The target is a DUF2623 domain-containing protein from Enterobacteriaceae. Its binding site is mostly helical, with leucines and aromatic side chains bordered by charged residues.

Target sequence: MHNHFGKGLLAGLNTASPHPCGEQARFCNEYTRGFVLGYCYRLWKQTGEKSVGALEAGRLTRQYQLDRDIMVEFFTEFKSDRAVHYFNLGYGSRR

Starting minibinder, 76 residues: QDLEFIRFMLRLTRAQYRNARIELRRYRARAASGDAEPGDADIIAFLERLIPIKRRNIRELIELERELVAELRAAA

Predicted structure:
């Protein structure tokens, strides 16, 4: 499978669970990175709050041992919001 | 909708890729002119790692967008 990031994005967008399934999730950081972003975009749209999506993205980034610096870059282009702040709060959470 | 999300991600990732390339060029030029500051080497190393990841993500998003558009046209 050569489109792991895109497959992850759609899987995360279309799932009710924050837990990626399948062998790709265990062995492909690109898939898991996509999954987290898709899931958190869905949370943003469902709640109407970008901060909810950003907070959960930070938490899942730590939980799945993804590269924090690479993941946080997805939130640096959000206009006039505090997405990076909430991402970092989620990443630092001890849940 | 899947297509709307993929287009959003593509727009976002392209902006991030462009900014990373601009920043890498700026930091490399500063180092070459002898004006490097502490920590510049770490920033350069990060940008060098980030850029190929973003380039690959963009390529994948373009392919996915094309597939989604084709699906919509087939359904019309």
């Amino acid at each position: 499978m050569h489109n792991h990031f895109g497959k992850g994005l759609l899987a995360g967008l279309n799932t009710a669970s924050p837990h990626p399934c399948g062998e790709q999730a265990r062995f492909c950081n690109e898939y898991t990175r996509g999954f987290v972003l898709g899931y958190c975009y869905r949370l943003w749209k469902q709640t109407g709050e970008k901060s909810v999506g950003a907070l959960e993205a930070g938490r899942l980034t730590r939980q799945y041992q993804l590269d924090r610096d690479i993941m946080v870059e997805f939130f640096t282009e959000f206009k006039s919001d505090r997405a990076v702040h909430y991402f970092n709060l989620g990443y630092g959470s001890r849940r | 909708q899947d297509l709307e999300f993929i287009r959003f991600m593509l727009r976002l990732t392209r902006a991030q890729y462009r900014n990373a390339r601009i920043e890498l060029r700026r930091y490399r030029a500063r180092a070459a002119s002898g004006d490097a500051e502490p920590g510049d080497a770490d920033i350069i190393a990060f940008l060098e790692r980030l850029i190929p990841i973003k380039r690959r993500n963009i390529r994948e998003l373009i392919e996915l967008e094309r597939e989604l558009v084709a699906e919509l046209r087939a359904a019309a």

Structures and outcomes alike are computed, not measured: binding changes reflect how a prediction rates each interface. Each round alters the best design so far, the reference. In the questions, replaced residues are the binder's and their partners are the target's.

## Round 1

Q: Arg49 forms a salt bridge with Asp67, while Glu60 hydrogen-bonds to Asn3 and the target's Phe5 backbone. What does R49I/E60D do?

A: The ranking is about level, so the reference stays. Ile49 has no lasting partner; Asp60 keeps target Asn3 but approaches like-charged Glu30. The bridge seems dispensable here.

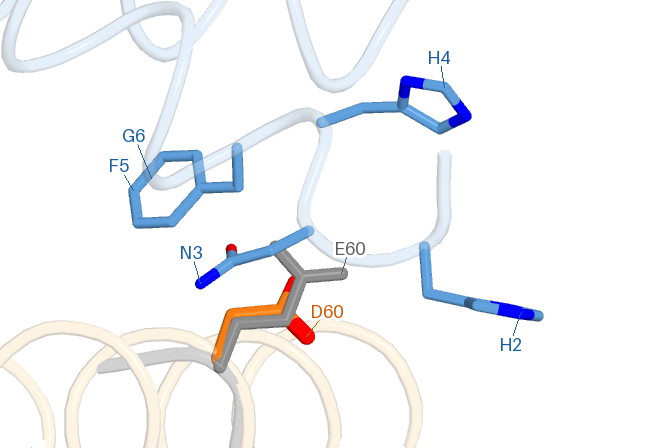
E60D near target Asn3 and Phe5, with the old side chain gray, the new orange and target residues blue. Each close-up shows one of several predicted models, with close polar atoms joined by dashes; the text follows the consensus of the predictions, so the two can differ.

## Round 2

Q: Binder Phe5 contacts Leu9, Leu13, Gly38 and Tyr41; Thr13 grazes Phe74; Asn19 hydrogen-bonds to Glu77; Phe46 rests against Asp69 and Glu73. How does F5A/T13A/N19D/F46Y fare?

A: It ranks lower. Tyr46 adds hydrogen bonds, but both alanines make fewer contacts and Asp19 faces target Glu77. Repulsion may contribute, though no replacement is isolated.

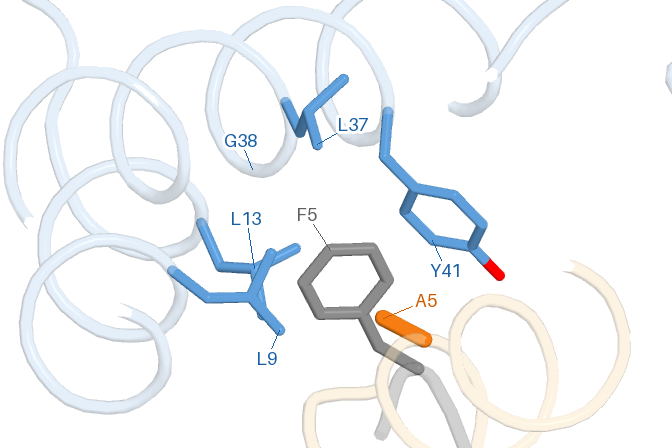
F5A beside target Leu9, Leu13 and Tyr41.

## Round 3

Q: Met9 touches Leu9 and Phe74; Asn57 touches target Phe5 and hydrogen-bonds to Glu30. What follows from M9F/N57L?

A: The modelled interaction gets much weaker, with no reliable placement for the binder. Leucine cannot hydrogen-bond to target Glu30, one possible cause.

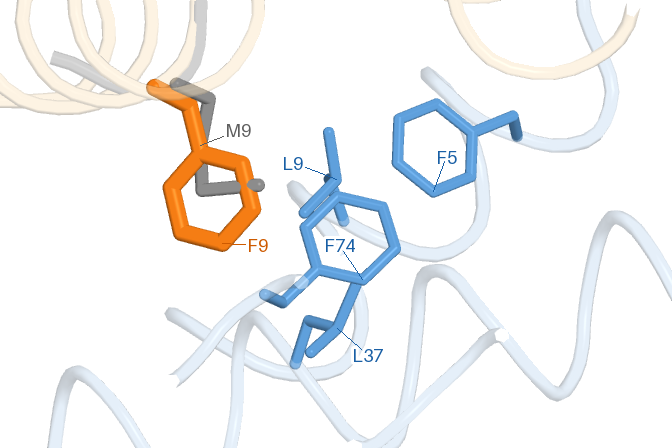
M9F near target Leu9, Leu37 and Phe74.

## Round 4

Q: Binder Phe5 lies against Leu13 and Tyr41, and Phe46 against Asp69 and Glu73. What about F5Q/F46H?

A: This ranks far lower, and its docking is uncertain. Both replacements are more polar, but there are no dependable contacts to explain the drop.

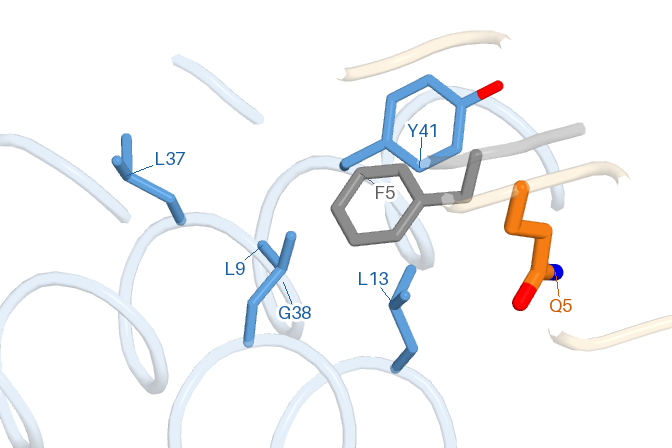
F5Q near target Leu9, Leu13 and Tyr41.

## Round 5

Q: Phe8 sits among Tyr41, Trp44 and Phe78, and Phe46 meets Asp69 and Glu73. What happens with F8W/F46Y?

A: The modelled interaction gets weaker. Trp8 keeps the same aromatic partners, so its bulk adds none. Tyr46 hydrogen-bonds to target Asp69's backbone but leaves Glu73, possibly a poor trade.

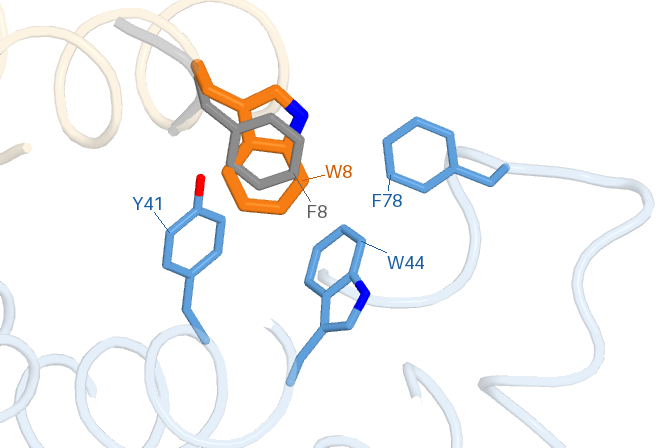
F8W with target Tyr41, Trp44 and Phe78.

## Round 6

Q: Ile6 nestles against Leu9 and Leu10, and Glu63 brushes Asn3. Where does I6S/E63Y rank?

A: Lower than the reference. Tyr63 leans on target Asn3, but Ser6 loses both leucines. Small, polar serine probably suits that greasy surface poorly.

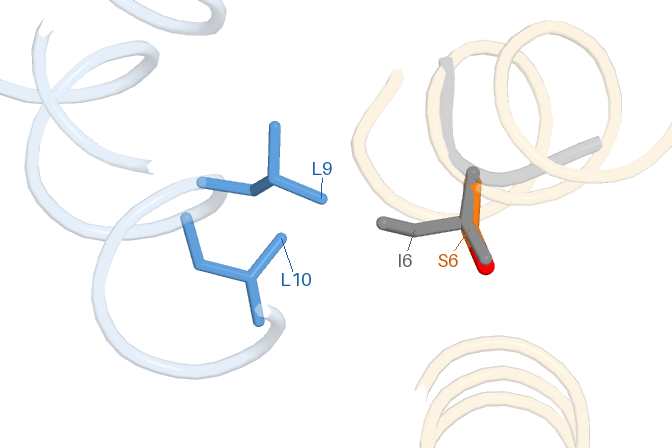
I6S beside target Leu9 and Leu10.

## Round 7

Q: Asn57 meets target Phe5 and Glu30, while Leu64 covers Gly6 and Leu10. What does N57H/L64W bring?

A: A much weaker modelled interaction, without a trustworthy arrangement. Either ring might crowd the interface, particularly tryptophan facing the target's helix at Gly6.

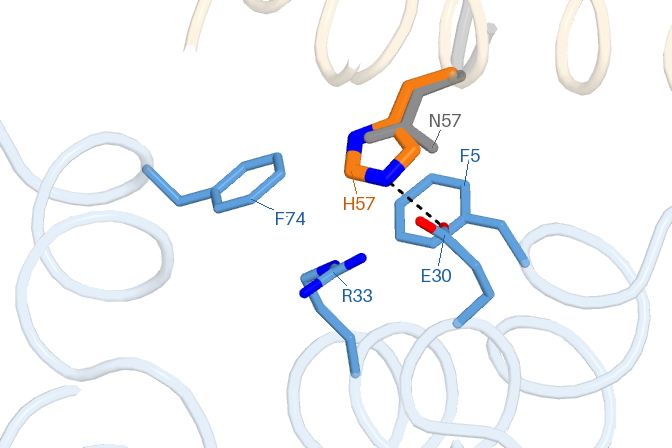
N57H near target Phe5, Glu30 and Arg33.

## Round 8

Q: Met9 contacts Leu9 and Phe74, and Leu64 contacts Gly6 and Leu10. How does M9E/L64P compare?

A: It ranks far lower and cannot be placed with confidence. Glutamate would bring charge into a hydrophobic patch, and proline could disrupt the binder's second helix.

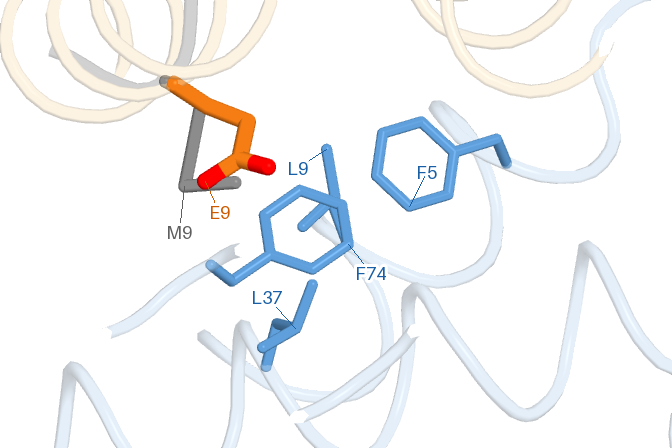
M9E, laid onto the earlier design's pose, near target Leu9, Leu37 and Phe74.

## Round 9

Q: Met9 touches Leu9 and Phe74, Thr13 grazes Phe74, and Asn19 and Asn57 hydrogen-bond to Glu77 and Glu30 respectively. What does M9F/T13I/N19K/N57D do?

A: The modelled interaction gets stronger, making this the reference. Phe9 additionally reaches target Leu37 and Tyr41, and Ile13 meets target Phe5 and Phe74. Lys19 forms a salt bridge with Glu77, and Asp57 with Arg33, despite nearby Glu30. Fuller packing and charge pairing may share the credit. M9F also appears in round 3, so its accompanying replacements evidently matter.

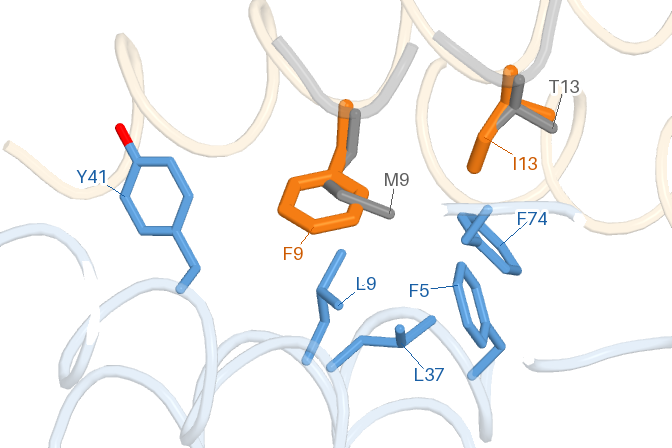
M9F/T13I among target Phe5, Leu9, Leu37, Tyr41 and Phe74.

## Round 10

Q: Binder Phe5 now spans Leu9, Leu10, Leu13, Gly38 and Tyr41, and Lys54 pairs with Glu73. What follows from F5V/K54V?

A: The modelled interaction holds roughly steady, and the reference stays. Val5 keeps only target Leu13 and Tyr41, and Val54 loses the salt bridge. Perhaps binder Phe9, sharing Leu9 and Tyr41, makes the neighboring ring redundant.

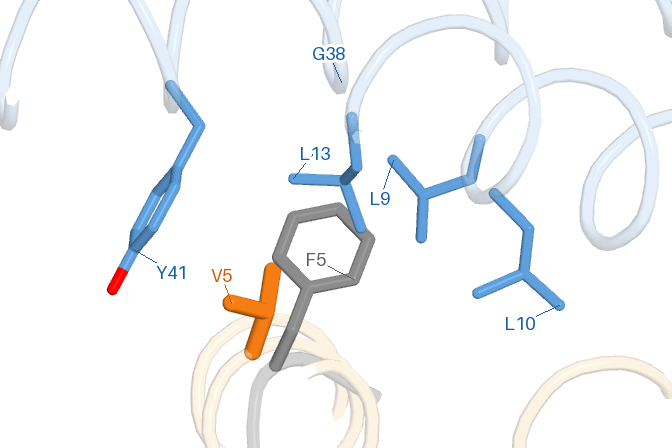
F5V near target Leu9, Leu13 and Tyr41.

## Round 11

Q: Gln16 hydrogen-bonds to Phe74's backbone, while Arg49, Arg56 and Asp57 pair with Asp67, Glu30 and Arg33 respectively. How does Q16A/R49V/R56F/D57E fare?

A: It ranks lower. Glu57 keeps its bridge, but Ala16 only skims target Glu77, Val49 loses contact, and Phe56 touches Glu30 without balancing its charge. The combined polar losses probably matter.

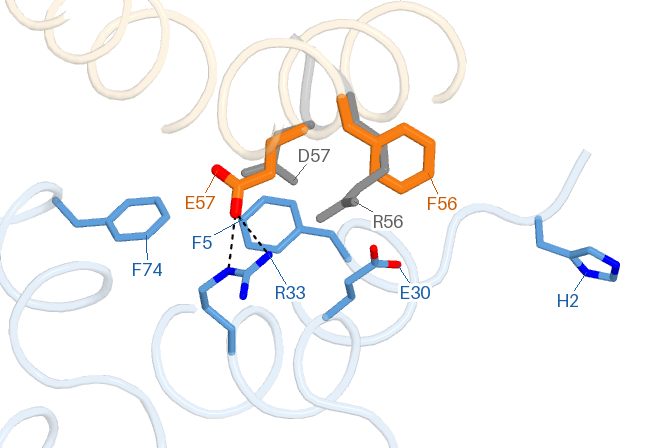
R56F/D57E near target Phe5, Glu30 and Arg33.

## Round 12

Q: Lys19 pairs with Glu77; Glu60 touches Asn3 and hydrogen-bonds to the target backbone from His4 to Gly6. What about K19Q/E60D?

A: The ranking barely moves, leaving the reference in place. Gln19 loses target Glu77, suggesting that bridge contributes little. The shorter Asp60 still reaches Asn3 and Gly6, which may suffice.

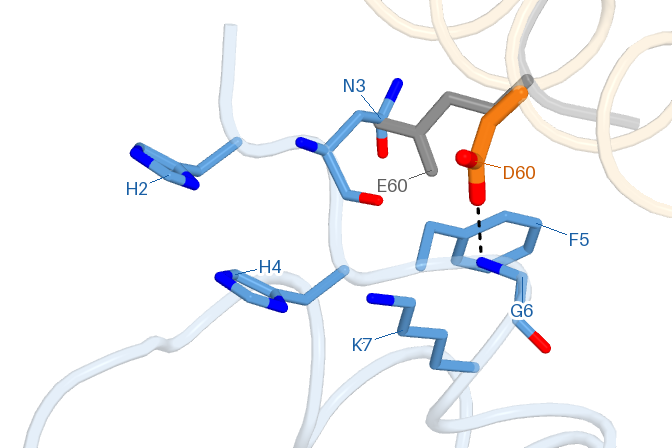
E60D beside target Asn3, His4, Phe5 and Gly6.

## Round 13

Q: Asp2 touches Leu10 and hydrogen-bonds to Asn14, and Leu64 covers Gly6 and Leu10. What happens with D2N/L64V?

A: This ranks higher and becomes the reference. Both positions keep their partners, while binder Glu60 and Glu63 gain hydrogen bonds to target Asn3. Smaller valine may let the helix settle closer, though removing Asp2's charge could also help.

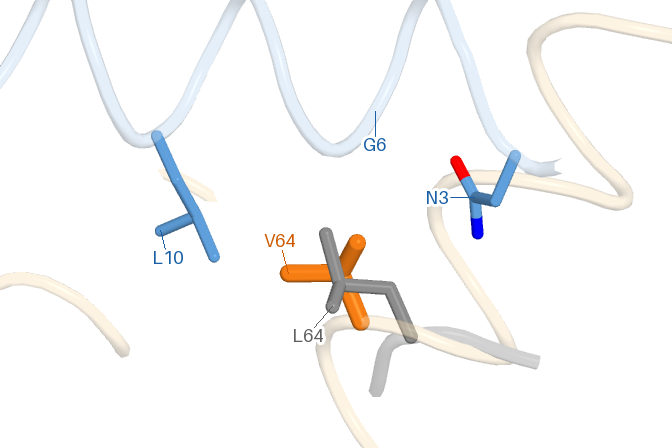
L64V near target Asn3, Gly6 and Leu10.

## Round 14

Q: Binder Phe5 now touches just Leu13 and Tyr41, and Leu12 rests on Glu77. What does F5G/L12K bring?

A: The modelled interaction gets stronger, and both replacements enter the reference. Gly5 hardly reaches the target, but binder Ile6 shifts from Leu10 to Leu13. Lys12 lies against target Phe74 and Phe78, so it may help through its long hydrocarbon stem.

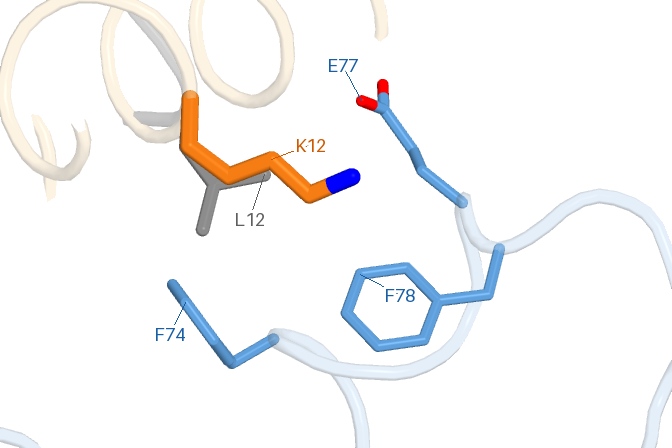
L12K beside target Phe74, Glu77 and Phe78.

## Round 15

Q: Phe8 contacts Tyr41 and Trp44, and Ile13 contacts target Phe5. Where does F8Y/I13Y rank?

A: It ranks lower. Both tyrosines keep those partners and add target Phe74, while binder Lys12 loses Phe78 and Gln16 loses its packing against Phe74. The larger side chains may displace useful neighbors.

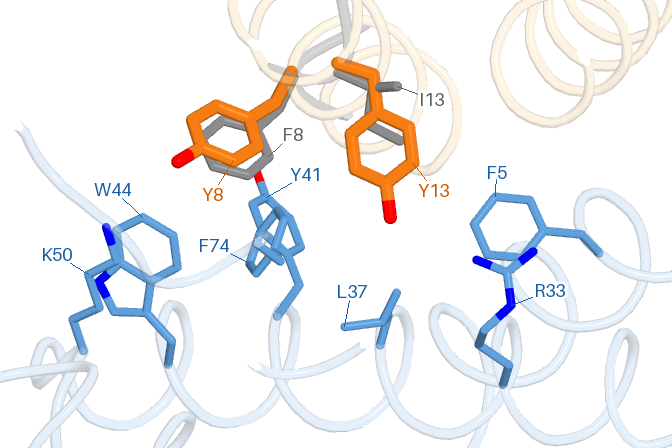
F8Y/I13Y near target Phe5, Tyr41, Trp44 and Phe74.

## Round 16

Q: Lys19 now only grazes Glu77, while Lys54 pairs with Glu73. What does K19R/K54Y do?

A: The modelled interaction is about unchanged, so the reference stays. Arg19 gains a salt bridge with target Glu77 as Tyr54 gives up the one with Glu73. These may cancel, or both may matter little.

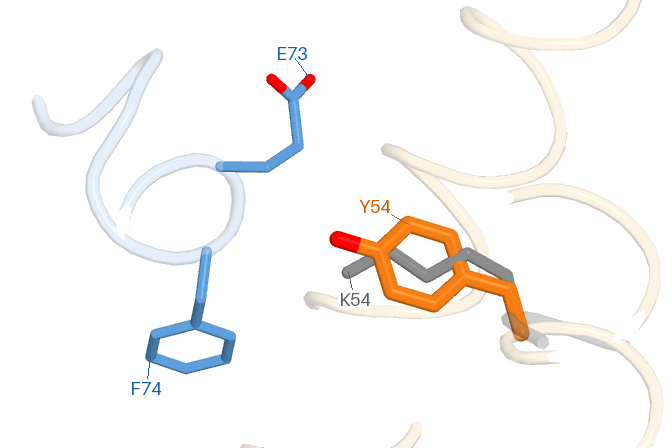
K54Y near target Glu73 and Phe74.

## What the predictions favor

The best design, from round 14, carries D2N/F5G/M9F/L12K/T13I/N19K/N57D/L64V. It ranks far higher than the start, with a confidently predicted interface.

Final sequence: QNLEGIRFFLRKIRAQYRKARIELRRYRARAASGDAEPGDADIIAFLERLIPIKRRDIRELIEVERELVAELRAAA

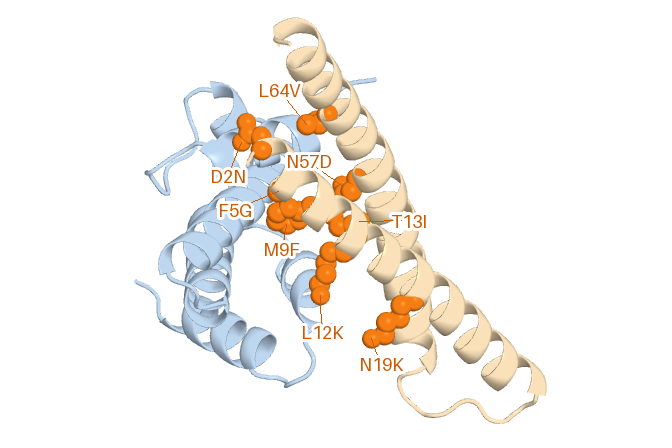
The final complex, with the target pale blue, the binder pale orange and side chains differing from the start as orange spheres.

The predictions favor hydrophobic side chains on the binder's first helix: Ile6 against the target's leucines, Phe8 against Tyr41 and Trp44, Phe9 between Leu9, Leu37, Tyr41 and Phe74, and Ile13 against target Phe5. Long-stemmed Lys12 covers Phe74 and Phe78, and binder position 5 then needs no ring.

Around this core, they favor polar partners: binder Gln16 for Phe74's backbone, Asp57 for Arg33, and an acid at 60 for the backbone near Gly6. Phe46 and compact Val64 support the second helix's contact. Salt bridges from binder positions 19, 49 and 54 appear individually expendable.

Since replacements always come in groups, the cautions are inferences. At binder positions, avoid serine at 6, acids at 9 or 19, larger rings at 8 or 13, tyrosine or histidine at 46, leucine or histidine at 57, and tryptophan or proline at 64.